Biochemist: A glutamate on a helix, flanked by other acidic side chains and by leucines, marks the middle of this site on a Bacillaceae sporulation protein.

The target sequence is: MKIKNISKLSILILTILLVQACSNSDVDKQSLMSLIKTTNPPPISAIKDPKEERIVLDIQEEVLSNEKIYDVAVIKGKTDVLVAYKVKHIHRFRMKQIKGELKKRLEDQFENVQFTLSSDYKIFLEAVKLQKRTEQDNLSEEEFDEQLKDIIQLSKEQT

The starting minibinder is: DLIKILIRLIKRLPKLLKRARRRRERHERFVRNFVSQIRESGDPEERERLISTITRSTKSFAASVKEAIASITKTIIAIALVLILLIDDD

Computed backbone of the complex, before any changes:
């Protein structure tokens, strides 16, 4: 009798643990939906400096000055800048032209950095995830720069 | 050597003016585009983020104007000083 009750209790405990695992999955899905809805996230730099803060704001402003673009995530490392942007639906047939025009304007105005431009929604999500990690964690400049380079590498593999 | 310096300064001034004009035009396009997005937004949290973005951008633009004026003024003063030194050298 006691052995059967212990076995039933173990099954009950295991069931409760499985239910909590499913709850965490639902929370993860809701967190992803929140990231998808993020619009015009604040631009960030690996280097915490007022001069760097201005540079990333200027890059964001340059991108958003293009009427065909409605959203951008700007992440700057030491020398790399990821510009992940969303093009208005009506302009999706001109993606290559929009990218080329944007690259030229950014390279003309911002020296000593290497731009990686992406209109890929997956790359935008990865940029927002890195921004959220920076808010929650104290990432070092090297950790931040390394994670940015991983996202940039991912964007090049999809080209 | 003073002549070389004068030529360098004279060539710098149009570059500073062109940069300032491009910066102003960029900000004007951004504001025009972004006000349209704020107007179309129905979500209060999204609208607040958009307003925060334009506020930060406007502060950055104001700082850039101040810096442009300072750079142009310093360049004009430097030109005037070199011209005075050239006159005294003659």
């Amino acid at each position: 009798m006691k052995i059967k009750n212990i076995s039933k209790l173990s099954i009950l405990i295991l069931t409760i643990l499985l239910v909590q695992a499913c709850s965490n999955s639902d929370v993860d899905k809701q967190s992803l939906m929140s990231l998808i809805k993020t619009t015009n996230p604040p631009p960030i730099s690996a280097i915490k400096d007022p001069k760097e803060e201005r540079i990333v704001l200027d890059i964001q402003e340059e991108v958003l000055s293009n009427e065909k673009i409605y959203d951008v995530a700007v992440i700057k490392g030491k020398t790399d800048v990821l510009v992940a942007y969303k093009v208005k639906h009506i302009h999706r047939f001109r993606m290559k032209q929009i990218k080329g025009e944007l690259k030229k304007r950014l390279e003309d105005q911002f020296e000593n950095v290497q731009f990686t431009l992406s209109s890929d929604y997956k790359i935008f999500l990865e940029a927002v995830k890195l921004q959220k990690r920076t808010e929650q964690d104290n990432l070092s400049e090297e950790e931040f720069d390394e994670q940015l380079k991983d996202i940039i590498q991912l964007s090049k593999e999809q080209t | 050597d003073l002549i070389k310096i004068l030529i360098r300064l004279i060539k710098r001034l149009p570059k500073l003016l062109k940069r300032a004009r491009r910066r102003r035009e960029r900000h004007e396009r951004f504001v025009r585009n972004f006000v349209s997005q704020i107007r179309e937004s129905g979500d209060p949290e999204e609208r607040e983020r958009l307003i925060s973005t334009i506020t930060r951008s406007t502060k950055s633009f104001a700082a850039s104007v101040k810096e442009a004026i300072a750079s142009i003024t310093k360049t004009i003063i430097a030109i005037a000083l070199v011209l005075i030194l050239l006159i005294d050298d003659d």

How do they meet?

Structural biologist: Every structure and outcome here is computed, and none is measured. That glutamate is target E61. From its first helix, the binder reaches it with R23, R26, H27 and F30, and from its second with S57. Binder F30 and F34 also rest against target L64. Each mutation goes into the working design, meaning the best one so far.

Biochemist: Consider S60N, in the binder's second helix. Does it raise, lower or preserve binding?

Structural biologist: It raises predicted binding. The serine hydrogen-bonds to target D58. In a shifted pose, asparagine keeps that partner, adds a hydrogen bond to target R54 and lies against target R54 and L57. Its longer amide probably bridges more of this polar patch. S60N enters the working design.

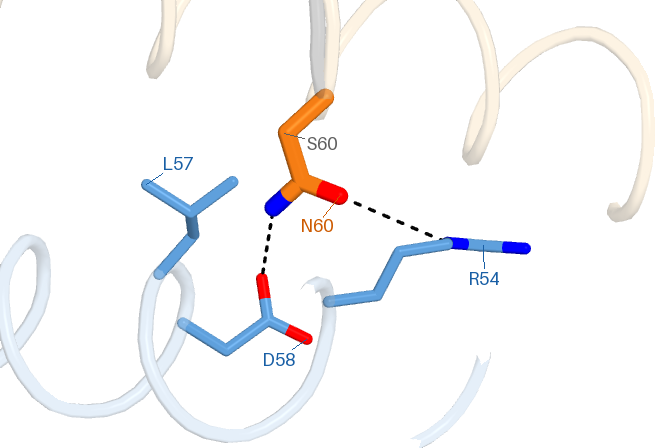
S60N beside target R54, L57 and D58, with the old side chain gray, the new one orange and target residues blue. Each close-up shows one of several predicted models, with close polar atoms joined by dashes; the text counts only contacts that most of the models share.

Biochemist: How would you describe the impact of N60I at the same position?

Structural biologist: Strongly negative, by prediction. The binder can no longer be placed with confidence. Isoleucine cannot make the asparagine's hydrogen bonds to target R54 and D58, and a greasy group plausibly sits poorly between those charges. N60 stays.

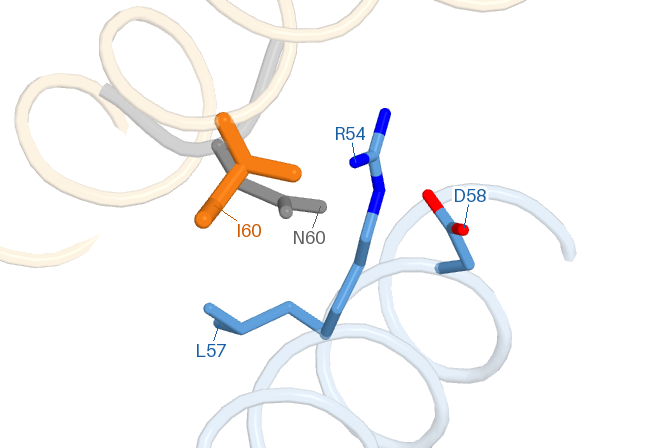
N60I with target R54, L57 and D58.

Biochemist: Can S57L, a turn back along that helix, be regarded as beneficial?

Structural biologist: Yes, the predicted gain is large. The serine's hydrogen bond to target E61 goes, the binder repositions, and the leucine nestles against target L57, Q60 and E61. Covering the target's leucine and the carbon stretches of its polar neighbours seems worth more than that bond. S57L is carried forward.

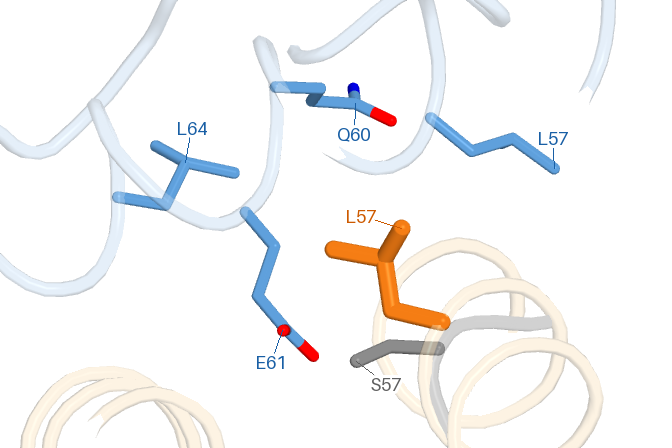
S57L among target L57, Q60, E61 and L64.

Biochemist: Here is a claim: R26M, in the first helix, binds about as well as the working design. True or false?

Structural biologist: False; it is predicted to bind far worse. Binder R26 lies across target D58, E61 and E62, forming salt bridges with them, and hydrogen-bonds to target Q109. Methionine keeps only the packing against E61 and E62, and the pose moves. Length without charge appears insufficient for this acidic cluster.

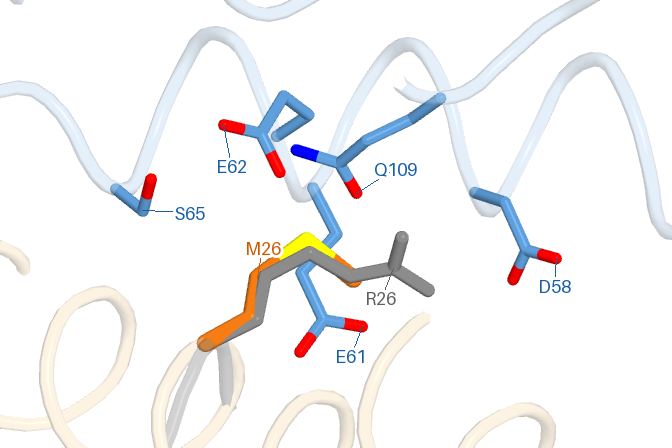
R26M with target D58, E61, E62, S65 and Q109.

Biochemist: Take R26N instead. Does binding rise, fall or hold?

Structural biologist: It falls in the prediction. Asparagine hydrogen-bonds to target E62 and R105, and binder R56 gains a hydrogen bond to target Q60, but the arginine's salt bridges are gone. Neutral polar contacts apparently compensate only in part, so R26 remains.

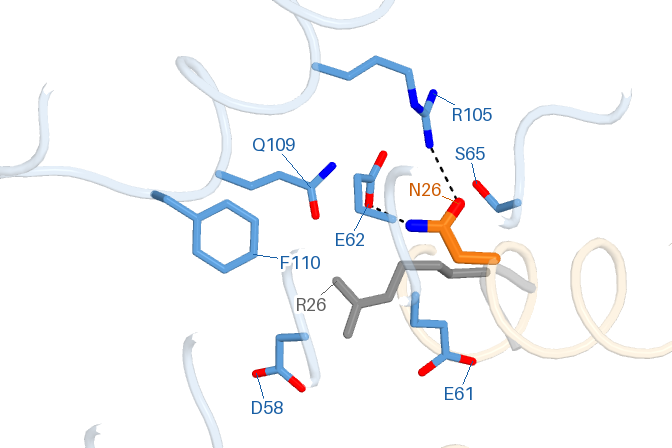
R26N near target D58, E61, E62, R105 and Q109.

Biochemist: What is the impact of N33D, further along the first helix?

Structural biologist: It is predicted to be very negative, leaving no reliable pose. In the working design, binder N33 hydrogen-bonds to the target backbone at L64, N66 and I69 and to target K88, while touching target E67. Aspartate has a similar shape but lacks the amide's donor hydrogens, so any backbone carbonyls there would probably face an unwelcome negative charge.

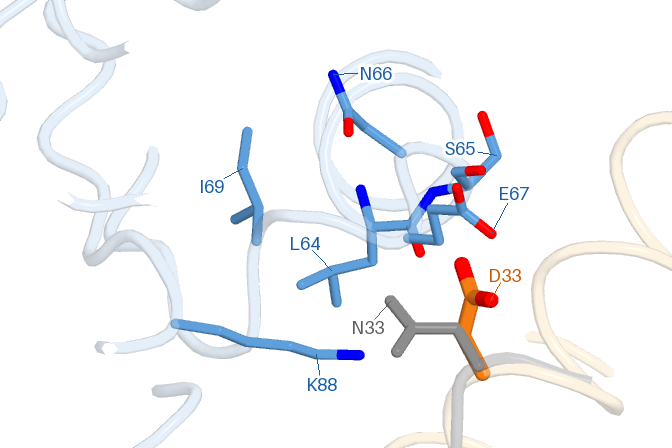
N33D overlaid on the earlier pose, with target L64, S65, N66, E67, I69 and K88.

Biochemist: Does H27R, also in the first helix, help engage the target?

Structural biologist: No, it is computed to be highly detrimental. The histidine sits against target E61 and hydrogen-bonds to it. Arginine might look a natural partner for glutamate, yet this variant has no trustworthy placement. Perhaps the compact ring fits where a long side chain cannot.

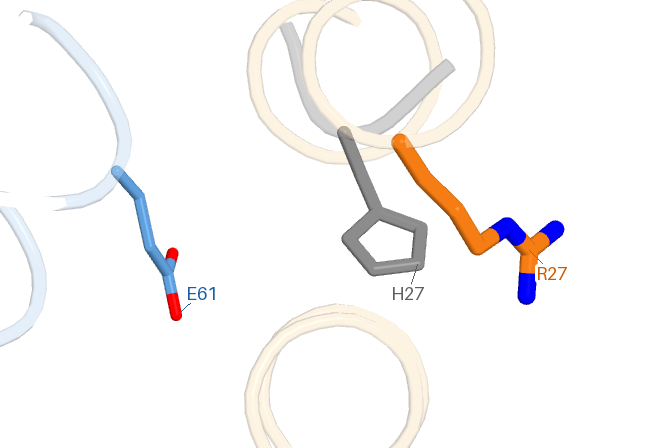
H27R beside target E61.

Biochemist: True or false: the R29Y variant, changed in the same helix, matches the working design?

Structural biologist: False; its predicted binding is weaker. Either side chain leans on target S65, and tyrosine removes a positive charge near target R105. Elsewhere, binder R22 gains contact with target Q109, while binder R23 loses its salt bridge to target E61. These mixed changes don't clearly explain the drop.

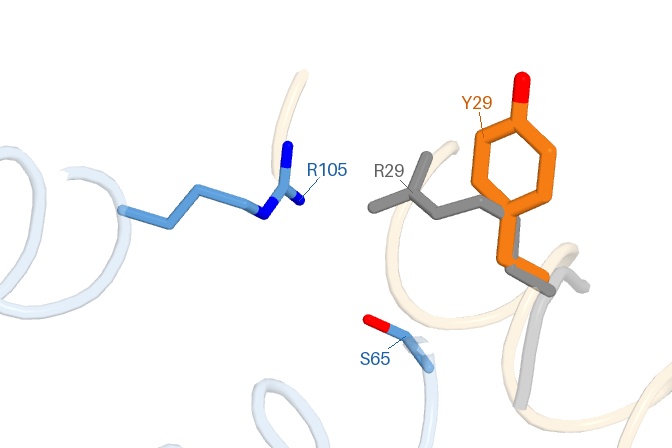
R29Y with target S65 and R105.

Biochemist: Consider I51V, in the second helix. Is binding raised, lowered or preserved?

Structural biologist: Preserved, as modelled. Neither residue keeps a stable contact with the target, so trimming a methyl group presumably matters little. The working design retains I51.

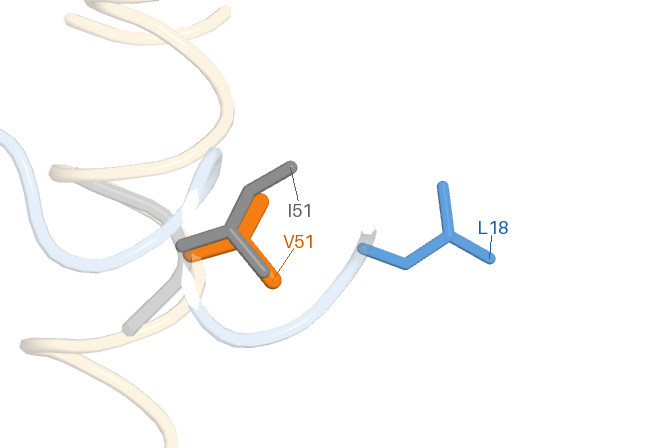
I51V with target L18.

Biochemist: How would you describe the effect of R23G, in the first helix?

Structural biologist: Negligible, the prediction suggests. The salt bridges to target D58 and E61 vanish, and binder L57 loses touch with target Q60. Meanwhile binder R29 pairs with target E62, and binder R56 hydrogen-bonds to target Q60 and the backbone of target N40. Those gains may offset the losses, or R23 may contribute little. The mutation isn't kept.

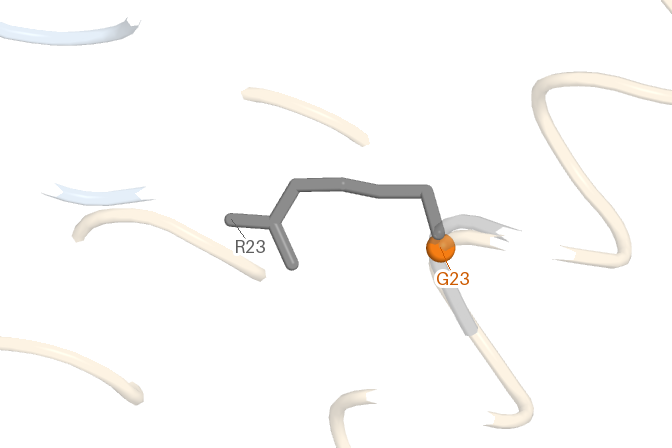
R23G, with no target residue near enough to draw.

Biochemist: Can R29K, in that helix too, be counted as beneficial?

Structural biologist: No, it is predicted to be inconsequential. Lysine, like arginine, contacts target S65 and sits near target R105. Binder R23 loses its bridge to target E61 here too, so that loss alone is unlikely to explain the tyrosine result. Position 29 may prefer a flexible, positive chain to a ring. R29 stays.

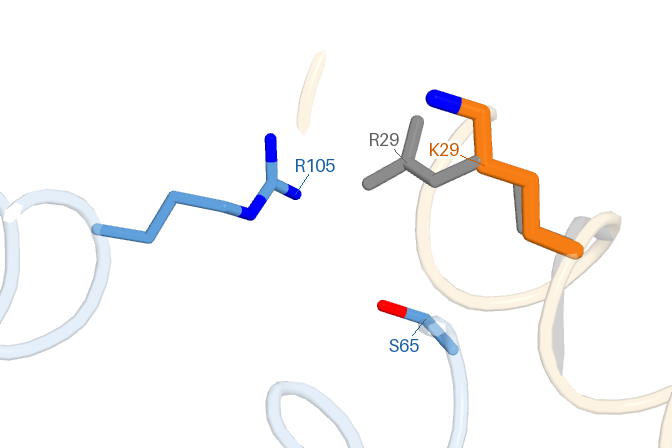
R29K with target S65 and R105.

Biochemist: Suppose I claim that V31A, in the first helix, leaves binding about equal. True or false?

Structural biologist: False; the variant is expected to bind worse. Neither valine nor alanine consistently touches the target, so the contacts offer no explanation. Valine might support the packing between the binder's own helices, but that is conjecture.

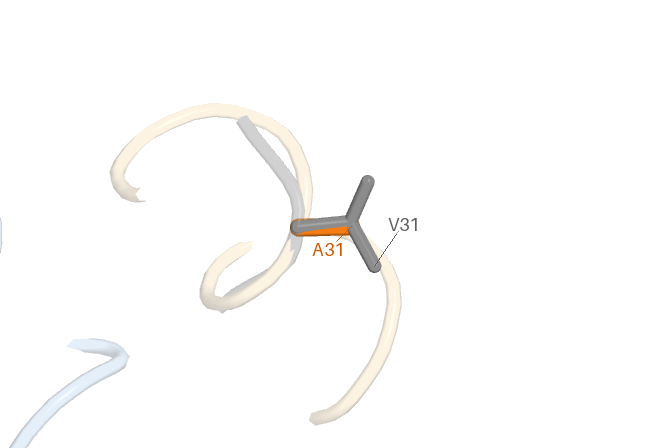
V31A, with no target residue within drawing distance.

Biochemist: Take L57N, in the binder's second helix. Does it strengthen, weaken or preserve binding?

Structural biologist: It greatly weakens predicted binding. The leucine's packing against target L57, Q60 and E61 gives way to a hydrogen bond with Q60. The pose changes, and binder E46 gains a hydrogen bond to the backbone of target T38. With serine and asparagine both well behind leucine, this position seems to need hydrophobic bulk.

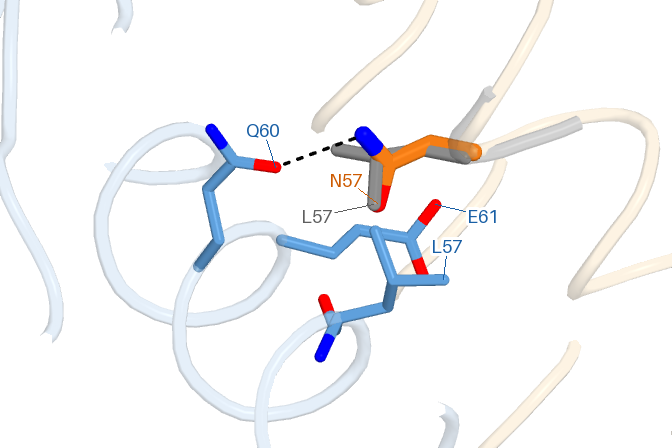
Binder L57N with target L57, Q60 and E61.

Biochemist: What impact does I54L have, in the same binder helix?

Structural biologist: Next to none is predicted. Neither isomer has a lasting target contact, and although the bridge from binder R23 to target E61 drops out again, there is no evident cost. The binder keeps I54.

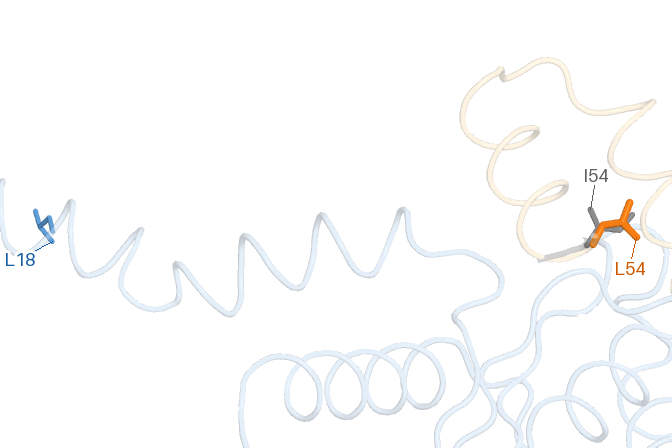
I54L with target L18.

Biochemist: Is R49H, early in the second helix, beneficial?

Structural biologist: No, computed binding is about the same. Arginine only grazes the target loop at K37, T38 and T39, whereas histidine settles against T39. Binder E46 gains a hydrogen bond to the target T38 backbone and binder R56 to target Q60, while binder R23 loses its bridge to target E61. The rearrangement brings no clear advantage and isn't adopted.

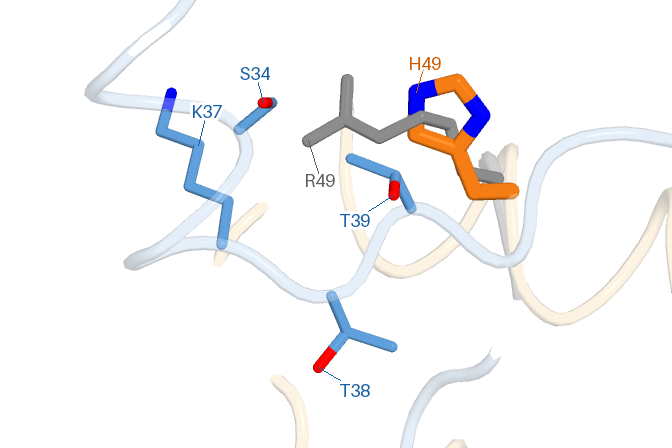
R49H near target S34, K37, T38 and T39.

Biochemist: My claim is that E67N, further along the binder's second helix, binds about as well as the working design. True or false?

Structural biologist: True, according to the prediction. The glutamate forms a salt bridge with target R54, which asparagine merely brushes. A bridge at the edge of an interface may earn little, since water competes for both charges. The working design is unchanged.

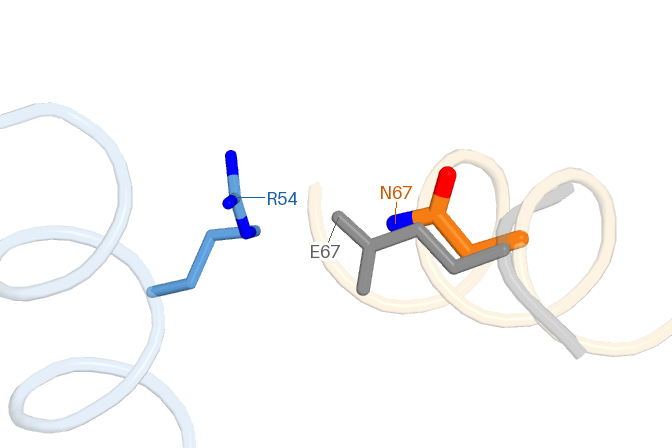
Binder E67N beside target R54.

Biochemist: Consider S64N, a turn back from there. Does binding go up, go down or stay level?

Structural biologist: Predicted binding goes up. Serine has no persistent target contact, but asparagine hydrogen-bonds to target R54 and D58, probably thanks to its extra reach. Binder R22 also comes against target Q109, while binder R23 loses its bridge to target E61 and binder N33 its bond to the target L64 backbone. S64N joins the working design.

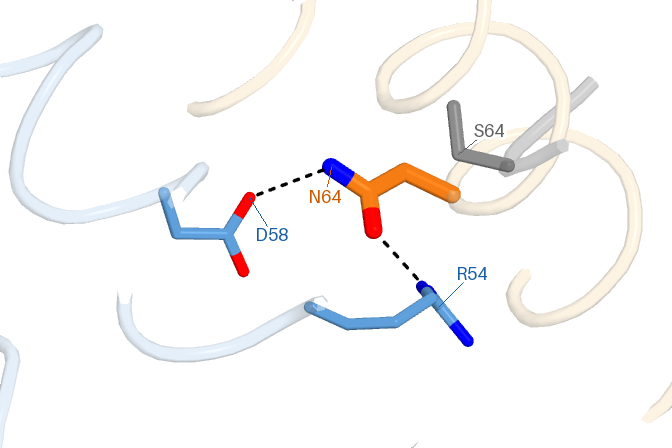
S64N with target R54 and D58.

Biochemist: How would you describe the impact of R49Y, back near the start of that helix?

Structural biologist: Negligible, as computed. Binder R49 now hydrogen-bonds to the target T38 backbone and rests on target T39; tyrosine lies against T38 instead. Binder N33 trades its contacts with target E67 and the S65 backbone for hydrogen bonds to target K88 and the L64 backbone. Binder R56 picks up target P43, and binder E46 stops packing against target T38. These exchanges seem to balance, and R49 stays.

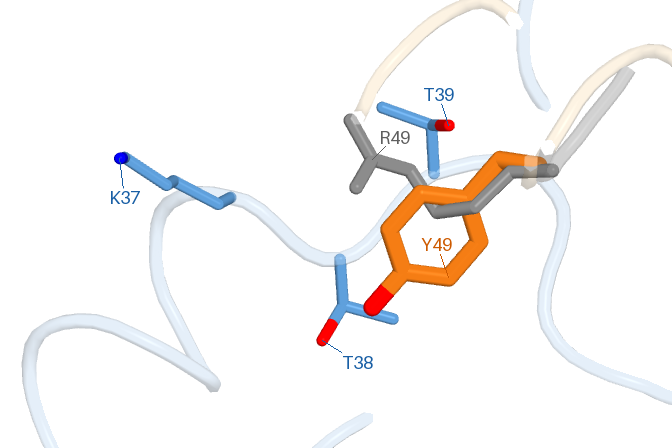
R49Y with target K37, T38 and T39.

Biochemist: Which design comes out best overall?

Structural biologist: The one carrying S57L, S60N and S64N. It is predicted to bind far better than the start, with a confidently modelled interface.

Its sequence is: DLIKILIRLIKRLPKLLKRARRRRERHERFVRNFVSQIRESGDPEERERLISTITRLTKNFAANVKEAIASITKTIIAIALVLILLIDDD

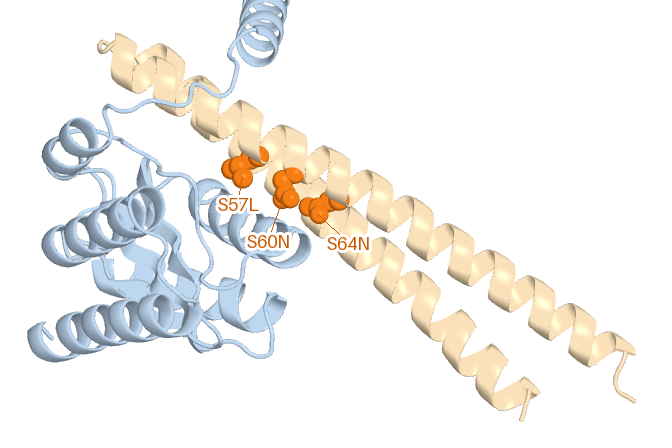
The final complex, with the target pale blue, the binder pale orange and the side chains from S57L, S60N and S64N as orange spheres.

Biochemist: So what does this target want from a binder?

Structural biologist: On the binder's first helix, the predictions favor arginine at 26 for the acidic cluster of target D58, E61 and E62, histidine at 27 against target E61, and asparagine at 33 to bond with the target backbone. Binder F30 and F34 cover target L64, though no variant tests them. On the second helix, they favor leucine at 57 against target L57 and E61, and asparagines at 60 and 64 for the patch around target R54 and D58.

They argue against neutral replacements at binder position 26, arginine at 27, tyrosine at 29, aspartate at 33, small polar residues at 57 and isoleucine at 60. Shrinking binder V31 is also unfavorable, despite its lack of steady target contact. Binder positions 23, 49, 51, 54 and 67 tolerate the mutations tried, even where a salt bridge is lost. Overall, the predictions favor positive charge at the centre of the acidic cluster, hydrophobic bulk against the target's leucine, and amides where hydrogen-bond partners lie within reach.